# A nanobody against a Rothia DUF2218 protein

The surface we are looking at is a stretch of beta strands edged by loops, on a DUF2218 domain-containing protein from Rothia. The nanobody covers hydrophobic side chains on the strands and reaches into an acidic loop beside them. Every structure and outcome here comes from a structural model, so the effects are likely but unverified.

Target sequence: MSDYPAPETLHHTSRAVVETSRPQRYVKQMVSHMGRKIPIEQIPGGHRLTFNRDNVFRGYADLLVDDAQDDAARLLLLAYGTDAQNLTAVERALGNHLERFGEREGLKVNFS

Starting nanobody: EVQLVESGGGLVQAGGSLRLSCVASGIIIEDSLLAWYRQPPGNERDWVATIVHFFKVYADSVKGRFTVSRDNAKNTLYLQMNSLEPEDTATYYCWDHGRQIWGQGTLVTVSS

Co-folded model of the target and the binder:
Amino acid sequence: MSDYPAPETLHHTSRAVVETSRPQRYVKQMVSHMGRKIPIEQIPGGHRLTFNRDNVFRGYADLLVDDAQDDAARLLLLAYGTDAQNLTAVERALGNHLERFGEREGLKVNFS
Amino acid sequence: EVQLVESGGGLVQAGGSLRLSCVASGIIIEDSLLAWYRQPPGNERDWVATIVHFFKVYADSVKGRFTVSRDNAKNTLYLQMNSLEPEDTATYYCWDHGRQIWGQGTLVTVSS
């Protein structure tokens, strides 16, 4: 049982939608890379990352896949922060890693 | 048995509004990743909007005009469509990620 705040109690949030034909591959890369450092749990539609490194809880990230279309899927990145600075840190961790993994495909991550 | 049933489509003049409903049975939509898609005549199915938890995300073409929402007590997903344009003419479908199912669709026709 986690003692971290429930995600709905965090008021600093943003989201990004990334279109790709390979969303599961990128999710696996993200989970494998970041899961060495922070907790990851399965949730409906994907995974939740808990940003608690060095005993400092900063927030969460949800990596969700909308694969309703055969030839283009949507990777949904939901970011949660305890404050604006921590939200930005979560956004940068998600965006920088995904853009690096998807560099050949030219992935861009824009949080709003 | 799990079903999604859309309703609320029809003929409307440009600039008008419609609200679409998607009634779910056999699932609890409260925790589901749910989406609206649309298929214009003679074209591929396009993503419109997604709701998951309290997050709502929209295709750029509908931002500011469409609002997705849900009523957990009625187990119903809604799409409020305002400022409709002829380019919004399509059959609208709801989709549930958890069960990987589509509704049957409801036709929206926007006349100029």

Numbering runs sequentially along each chain, with no antibody scheme. On the strands, the nanobody's CDR2 lies across target R15, V17, L64, L76, L78 and Y80, while CDR3 and the framework meet the target segment from D66 to Q69. All substitutions are in the nanobody, and each candidate is compared with the parent sequence, the best design so far.

## 1. F55→Y/W95→I

F55, in CDR2, rests on target T13, R15, L78 and Y80, and W95, in CDR3, on target D66, D67 and A68. Predicted affinity decreases sharply. The model cannot place this candidate reliably, so we cannot say which substitution is responsible.

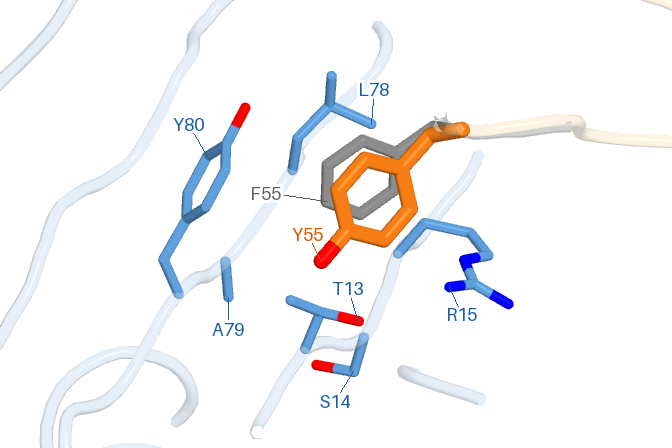
F55→Y laid onto the parent's pose near target R15, L78 and Y80, with the old side chain gray, the new one orange and target residues blue. Each close-up shows one of several predicted models, with close polar atoms joined by dashes; the discussion ignores those that don't recur across predictions.

## 2. L33→I/F55→I/K56→R/V57→I

L33, in CDR1, touches target L64. In CDR2, F55 covers the patch around target L78, K56 grazes target R15, and V57 meets target R15, V17 and L76. Computed binding goes far down, again without a dependable pose. Both candidates so far alter F55, which is suggestive, though neither isolates it.

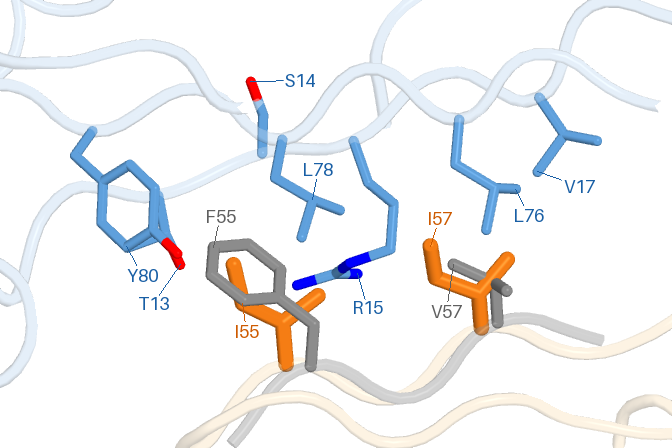
F55→I and V57→I near target R15, V17, L76 and L78.

## 3. W95→Y

Now the tryptophan against target D66, D67 and A68 changes alone. The modelled interaction gets weaker. Tyrosine keeps only target A68, and the nanobody's H97 and Q100 lose their hydrogen bonds. The larger ring probably helps seat CDR3.

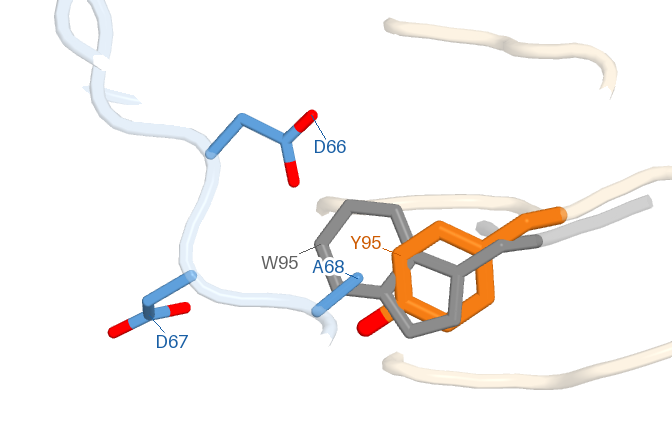
W95→Y beside target D66, D67 and A68.

## 4. D31→T/L33→I/K56→P/V57→L

D31, in CDR1, brushes target P44, L33 touches target L64, and K56 and V57 lie by target R15. This candidate is expected to reduce affinity. I33 and L57 keep the old contacts and P56 gains a backbone hydrogen bond to target R15, but nanobody F54 slips off target T13 and Y80. CDR2 may be subtly displaced.

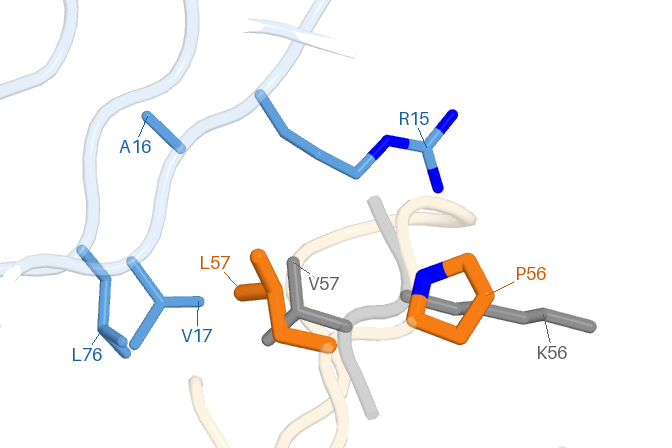
V57→L and K56→P near target R15, V17 and L76.

## 5. L33→R/H97→I

L33 sits on target L64, while H97, in CDR3, touches target G45 and hydrogen-bonds to the backbone of target V65. Predicted affinity increases, giving us a new parent sequence.

R33 keeps target L64 and reaches the backbone of target P44 with a hydrogen bond, despite the like charge of target R48 nearby. I97 settles against target D66, to which nanobody W95 now hydrogen-bonds. Either substitution could account for the gain.

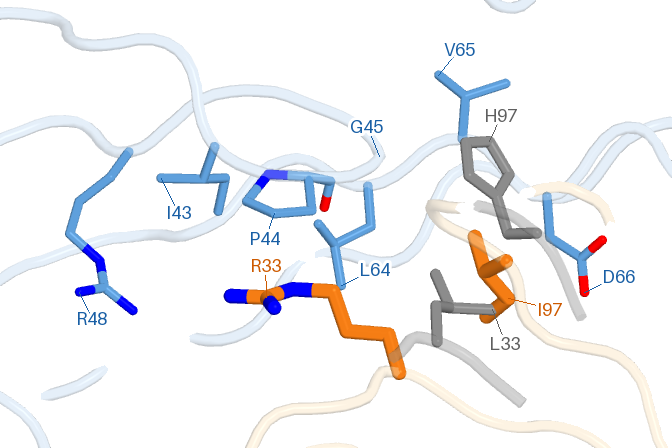
L33→R and H97→I among target P44, R48, L64 and D66.

## 6. F54→L

F54, in CDR2, leans on target E8, T13 and Y80. In the model, the candidate scores below the parent sequence. Leucine makes no lasting contact, perhaps because it lacks the ring's reach.

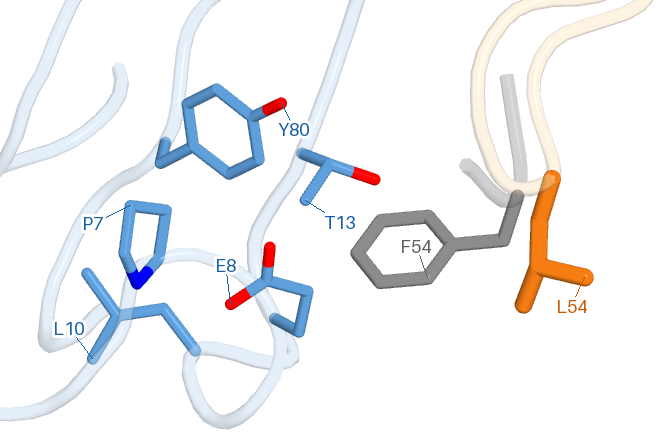
F54→L near target E8, T13 and Y80.

## 7. Q100→K

Q100, in CDR3, hydrogen-bonds to target D67. Computed binding goes up, and we keep the lysine. It forms a salt bridge with the same aspartate, so charge attraction is the likely explanation.

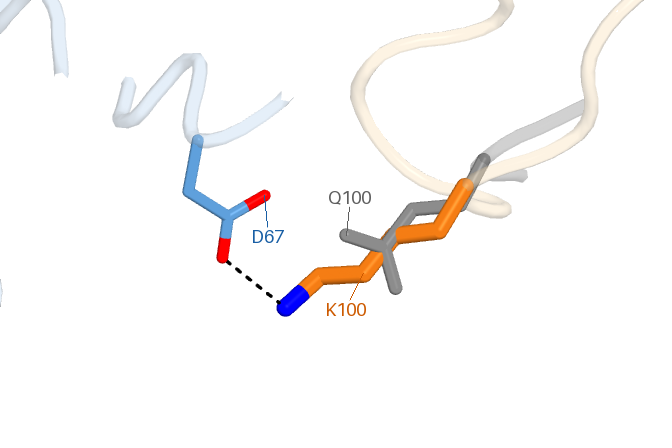
Q100→K beside target D67.

## 8. R33→Y/F55→Y/W95→G/G98→R

R33 contacts target P44 and L64, F55 the patch around target L78, and W95 target D66 and A68. G98, in CDR3, skims target P44 and G45. The modelled interaction gets much weaker.

The nanobody shifts. Y33 and R98 find contacts, but Y55 lets go of target T13 and R15, and G95 holds nothing. Removing the tryptophan plausibly contributes, given candidate 3.

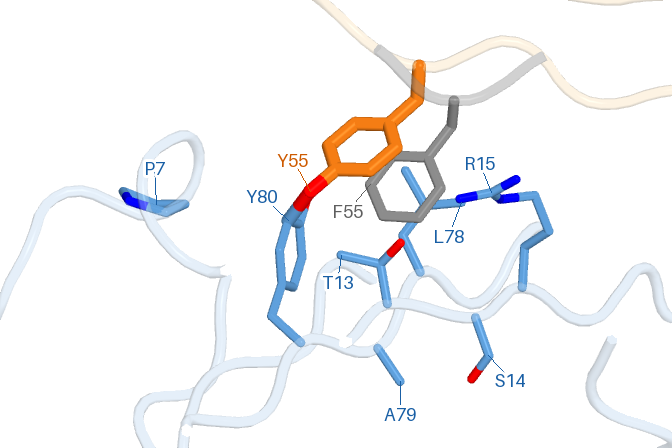
F55→Y near target T13, R15, L78 and Y80.

## 9. F55→M

Here the ring on target T13, R15, L78 and Y80 is the only thing replaced. Predicted affinity is about the same, so the parent sequence stays. Methionine touches the same residues, suggesting that a flexible hydrophobic chain can stand in for the ring.

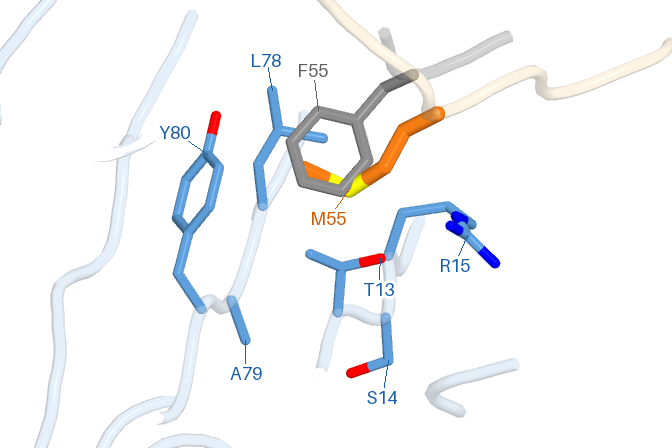
F55→M against target T13, R15, L78 and Y80.

## 10. K56→L

K56 only grazes target R15. Computed binding holds level, and the substitution is not kept. Leucine makes just as little contact, so this side chain seems to matter little.

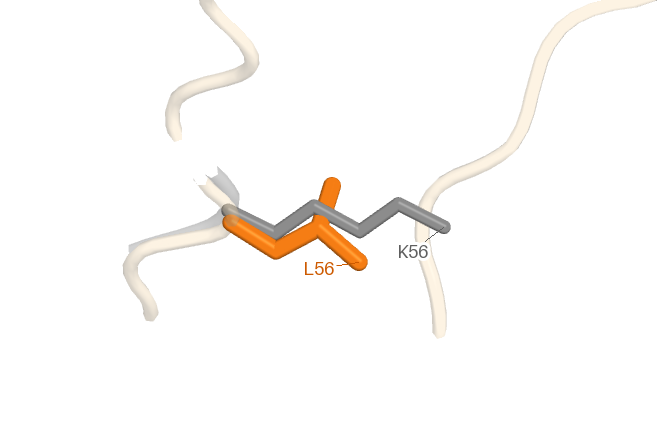
K56→L, with no target residue close enough to draw.

## 11. G98→V

G98 passes target P44 and G45 with hardly any contact. This substitution is expected to enhance affinity, and it joins the parent sequence. Valine presses against target P44, probably supplying nonpolar contact that glycine cannot.

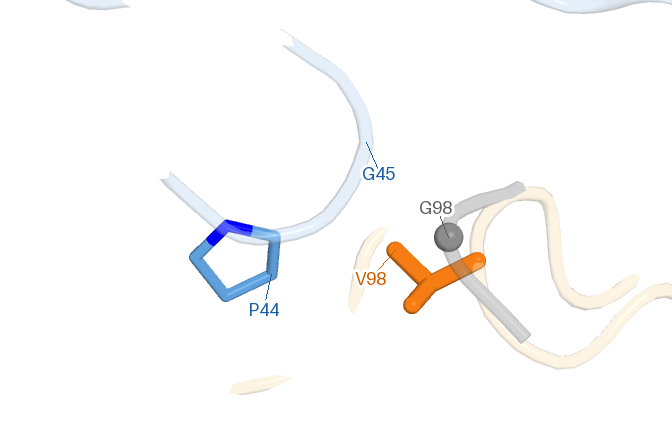
G98→V beside target P44 and G45.

## 12. R33→L/F54→I/V57→F/V98→G

R33 and V98 both touch target P44, F54 leans on target E8, T13 and Y80, and V57 meets target R15 and V17. Predicted affinity decreases.

F57 extends to target L76 and L78, but L33 and G98 leave target P44, and I54 scarcely reaches target T13. The losses at 54 and 98 fit candidates 6 and 11, and may outweigh any gain.

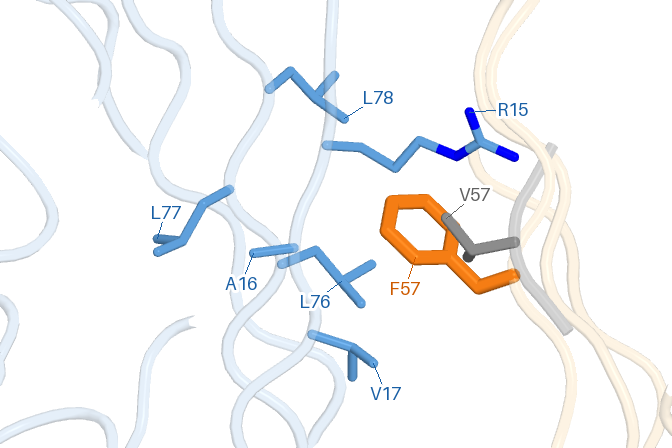
V57→F near target R15, V17, L76 and L78.

## 13. V57→F

The valine on target R15 and V17 now changes by itself. The modelled interaction is essentially unchanged, and valine stays. The ring gains target A16, L76 and L78 but gives up V17, and nanobody F54 leaves target E8, so the effects may cancel.

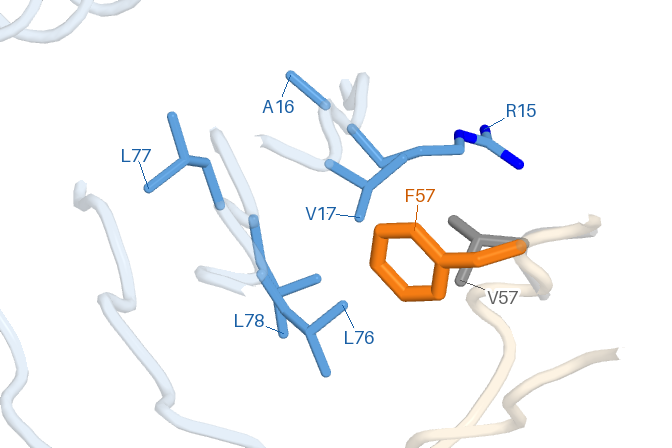
V57→F over target R15, A16, L76 and L78.

## 14. I28→N/R33→L/K56→L/V57→F

I28, in CDR1, has no regular partner, R33 contacts target P44 and L64, K56 grazes target R15, and V57 meets target R15 and V17. The model scores this candidate above the parent sequence, and all four substitutions carry forward.

F57 now covers target V17 as well as R15, A16, L76 and L78, and L56 makes a backbone hydrogen bond to target R15. L33 retains target L64, while N28 stays clear. Since the changes at 56 and 57 were each neutral alone, the gain may depend on the combination.

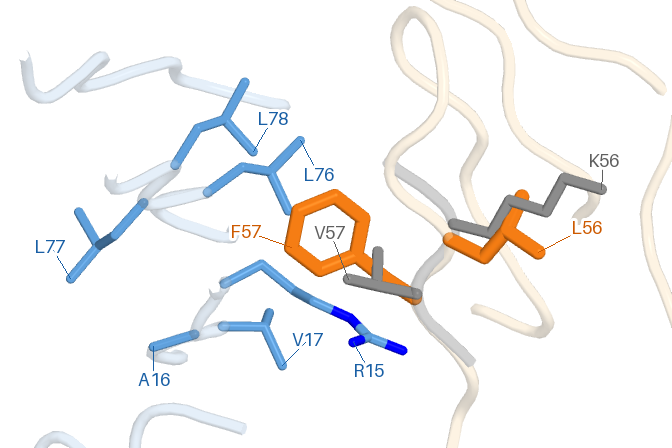
V57→F and K56→L near target R15, V17, L76 and L78.

## 15. F54→N

By now F54 touches only target T13. Computed binding barely moves, and the parent sequence stands. Asparagine makes no steady contact, much like leucine in candidate 6, but the ring here probably has less to lose.

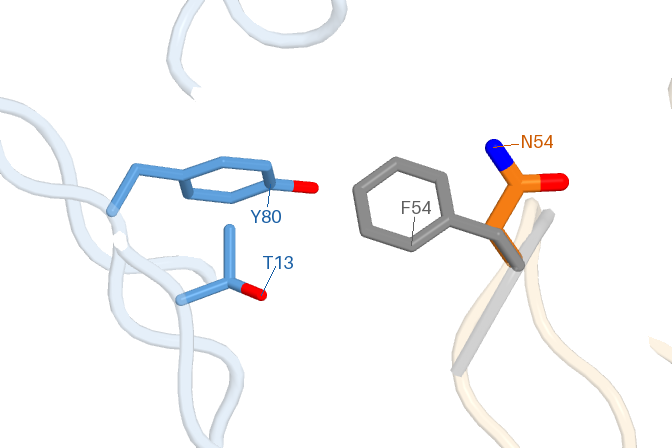
F54→N near target T13 and Y80.

## 16. V52→I

V52, in CDR2, rests on target L64. No real change in affinity is predicted, so we keep valine. Isoleucine adds target L76 while nanobody L33 loses target L64, which looks like an even trade.

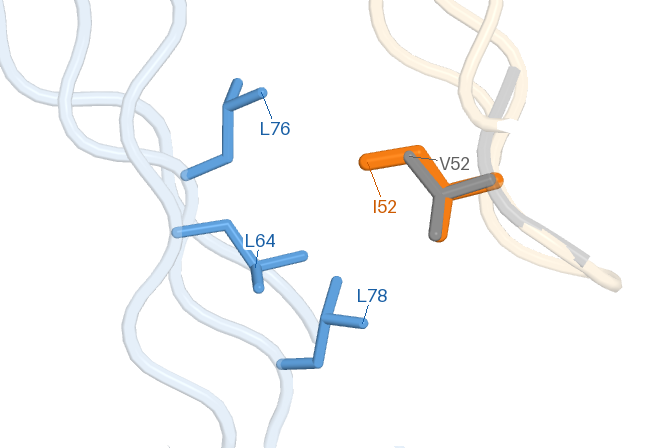
V52→I among target L64, L76 and L78.

## 17. F57→L

F57 spans target R15, A16, V17, L76 and L78. The candidate scores level with the parent sequence in the model and is not adopted. Leucine still reaches target R15, V17 and L78, and nanobody V52 regains L78, so the patch apparently needs no aromatic ring.

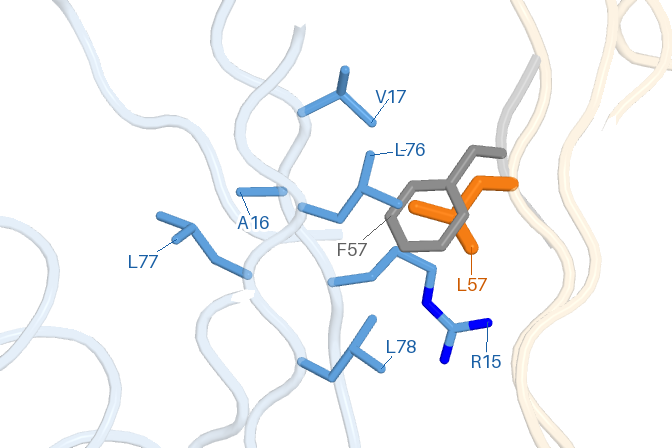
F57→L over target R15, V17 and L78.

## 18. L33→M/F54→R/L56→Y/F57→D

L33 touches target L64, F54 touches target T13, L56 bonds through the backbone to target R15, and F57 covers the neighboring hydrophobic patch. Computed binding goes down.

M33 adds target P44, R54 hydrogen-bonds to the backbone of target P7, E8 and L10, and D57 forms a salt bridge with target R15. But D57 no longer reaches target L76 or L78. Putting a charge on that greasy surface may cost more than the new bonds return, though no substitution is isolated here.

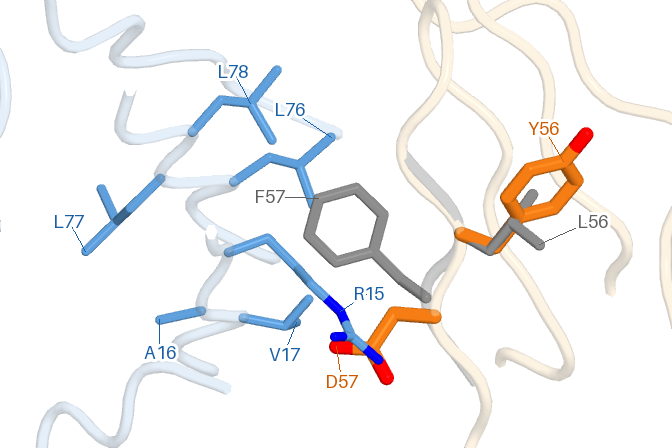
F57→D and L56→Y near target R15, V17, L76 and L78.

## 19. L56→Y

L56 contributes its backbone hydrogen bond to target R15. Predicted affinity stays about level, and leucine remains. Tyrosine only brushes that arginine, again suggesting that this side chain does little.

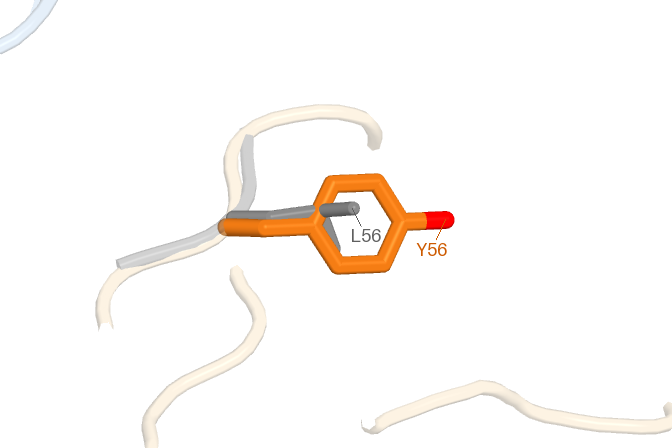
L56→Y, with no target residue within drawing distance.

## What this target wants

The best design is candidate 14, which carries I28→N/K56→L/V57→F/H97→I/G98→V/Q100→K relative to the start. Its modelled interface is confident, and its predicted affinity is far above that of the starting nanobody.

Final nanobody: EVQLVESGGGLVQAGGSLRLSCVASGINIEDSLLAWYRQPPGNERDWVATIVHFFLFYADSVKGRFTVSRDNAKNTLYLQMNSLEPEDTATYYCWDIVRKIWGQGTLVTVSS

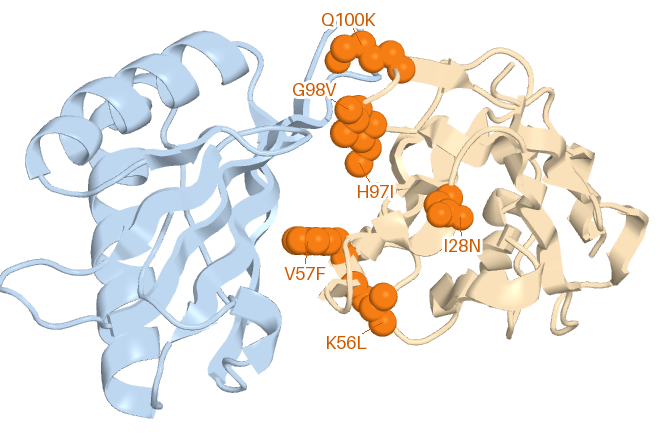
The final complex, with the target pale blue, the nanobody pale orange and side chains that differ from the start as orange spheres.

On the strands, the predictions favor hydrophobic side chains: phenylalanine or methionine at nanobody position 55, against target L78 and Y80, and phenylalanine or leucine at 57, over target R15, V17 and L78. Nanobody L33 and V52 cover target L64. Position 56 is tolerant, and 54 seems to matter when its ring reaches target E8 and Y80.

At the loops, they favor nanobody W95 against target D66 and A68, a positive charge at 100 facing target D67, and a small hydrophobic residue at 98 on target P44. Nanobody I97 also lies on target D66, though it is never tested alone. Framework Y37, R45, W47 and W102 complete the interface and are never varied.

The predictions argue against shrinking W95 or returning 98 to glycine. With less certainty, since these appear only in combinations, they also disfavor tyrosine or isoleucine at 55 and aspartate at 57.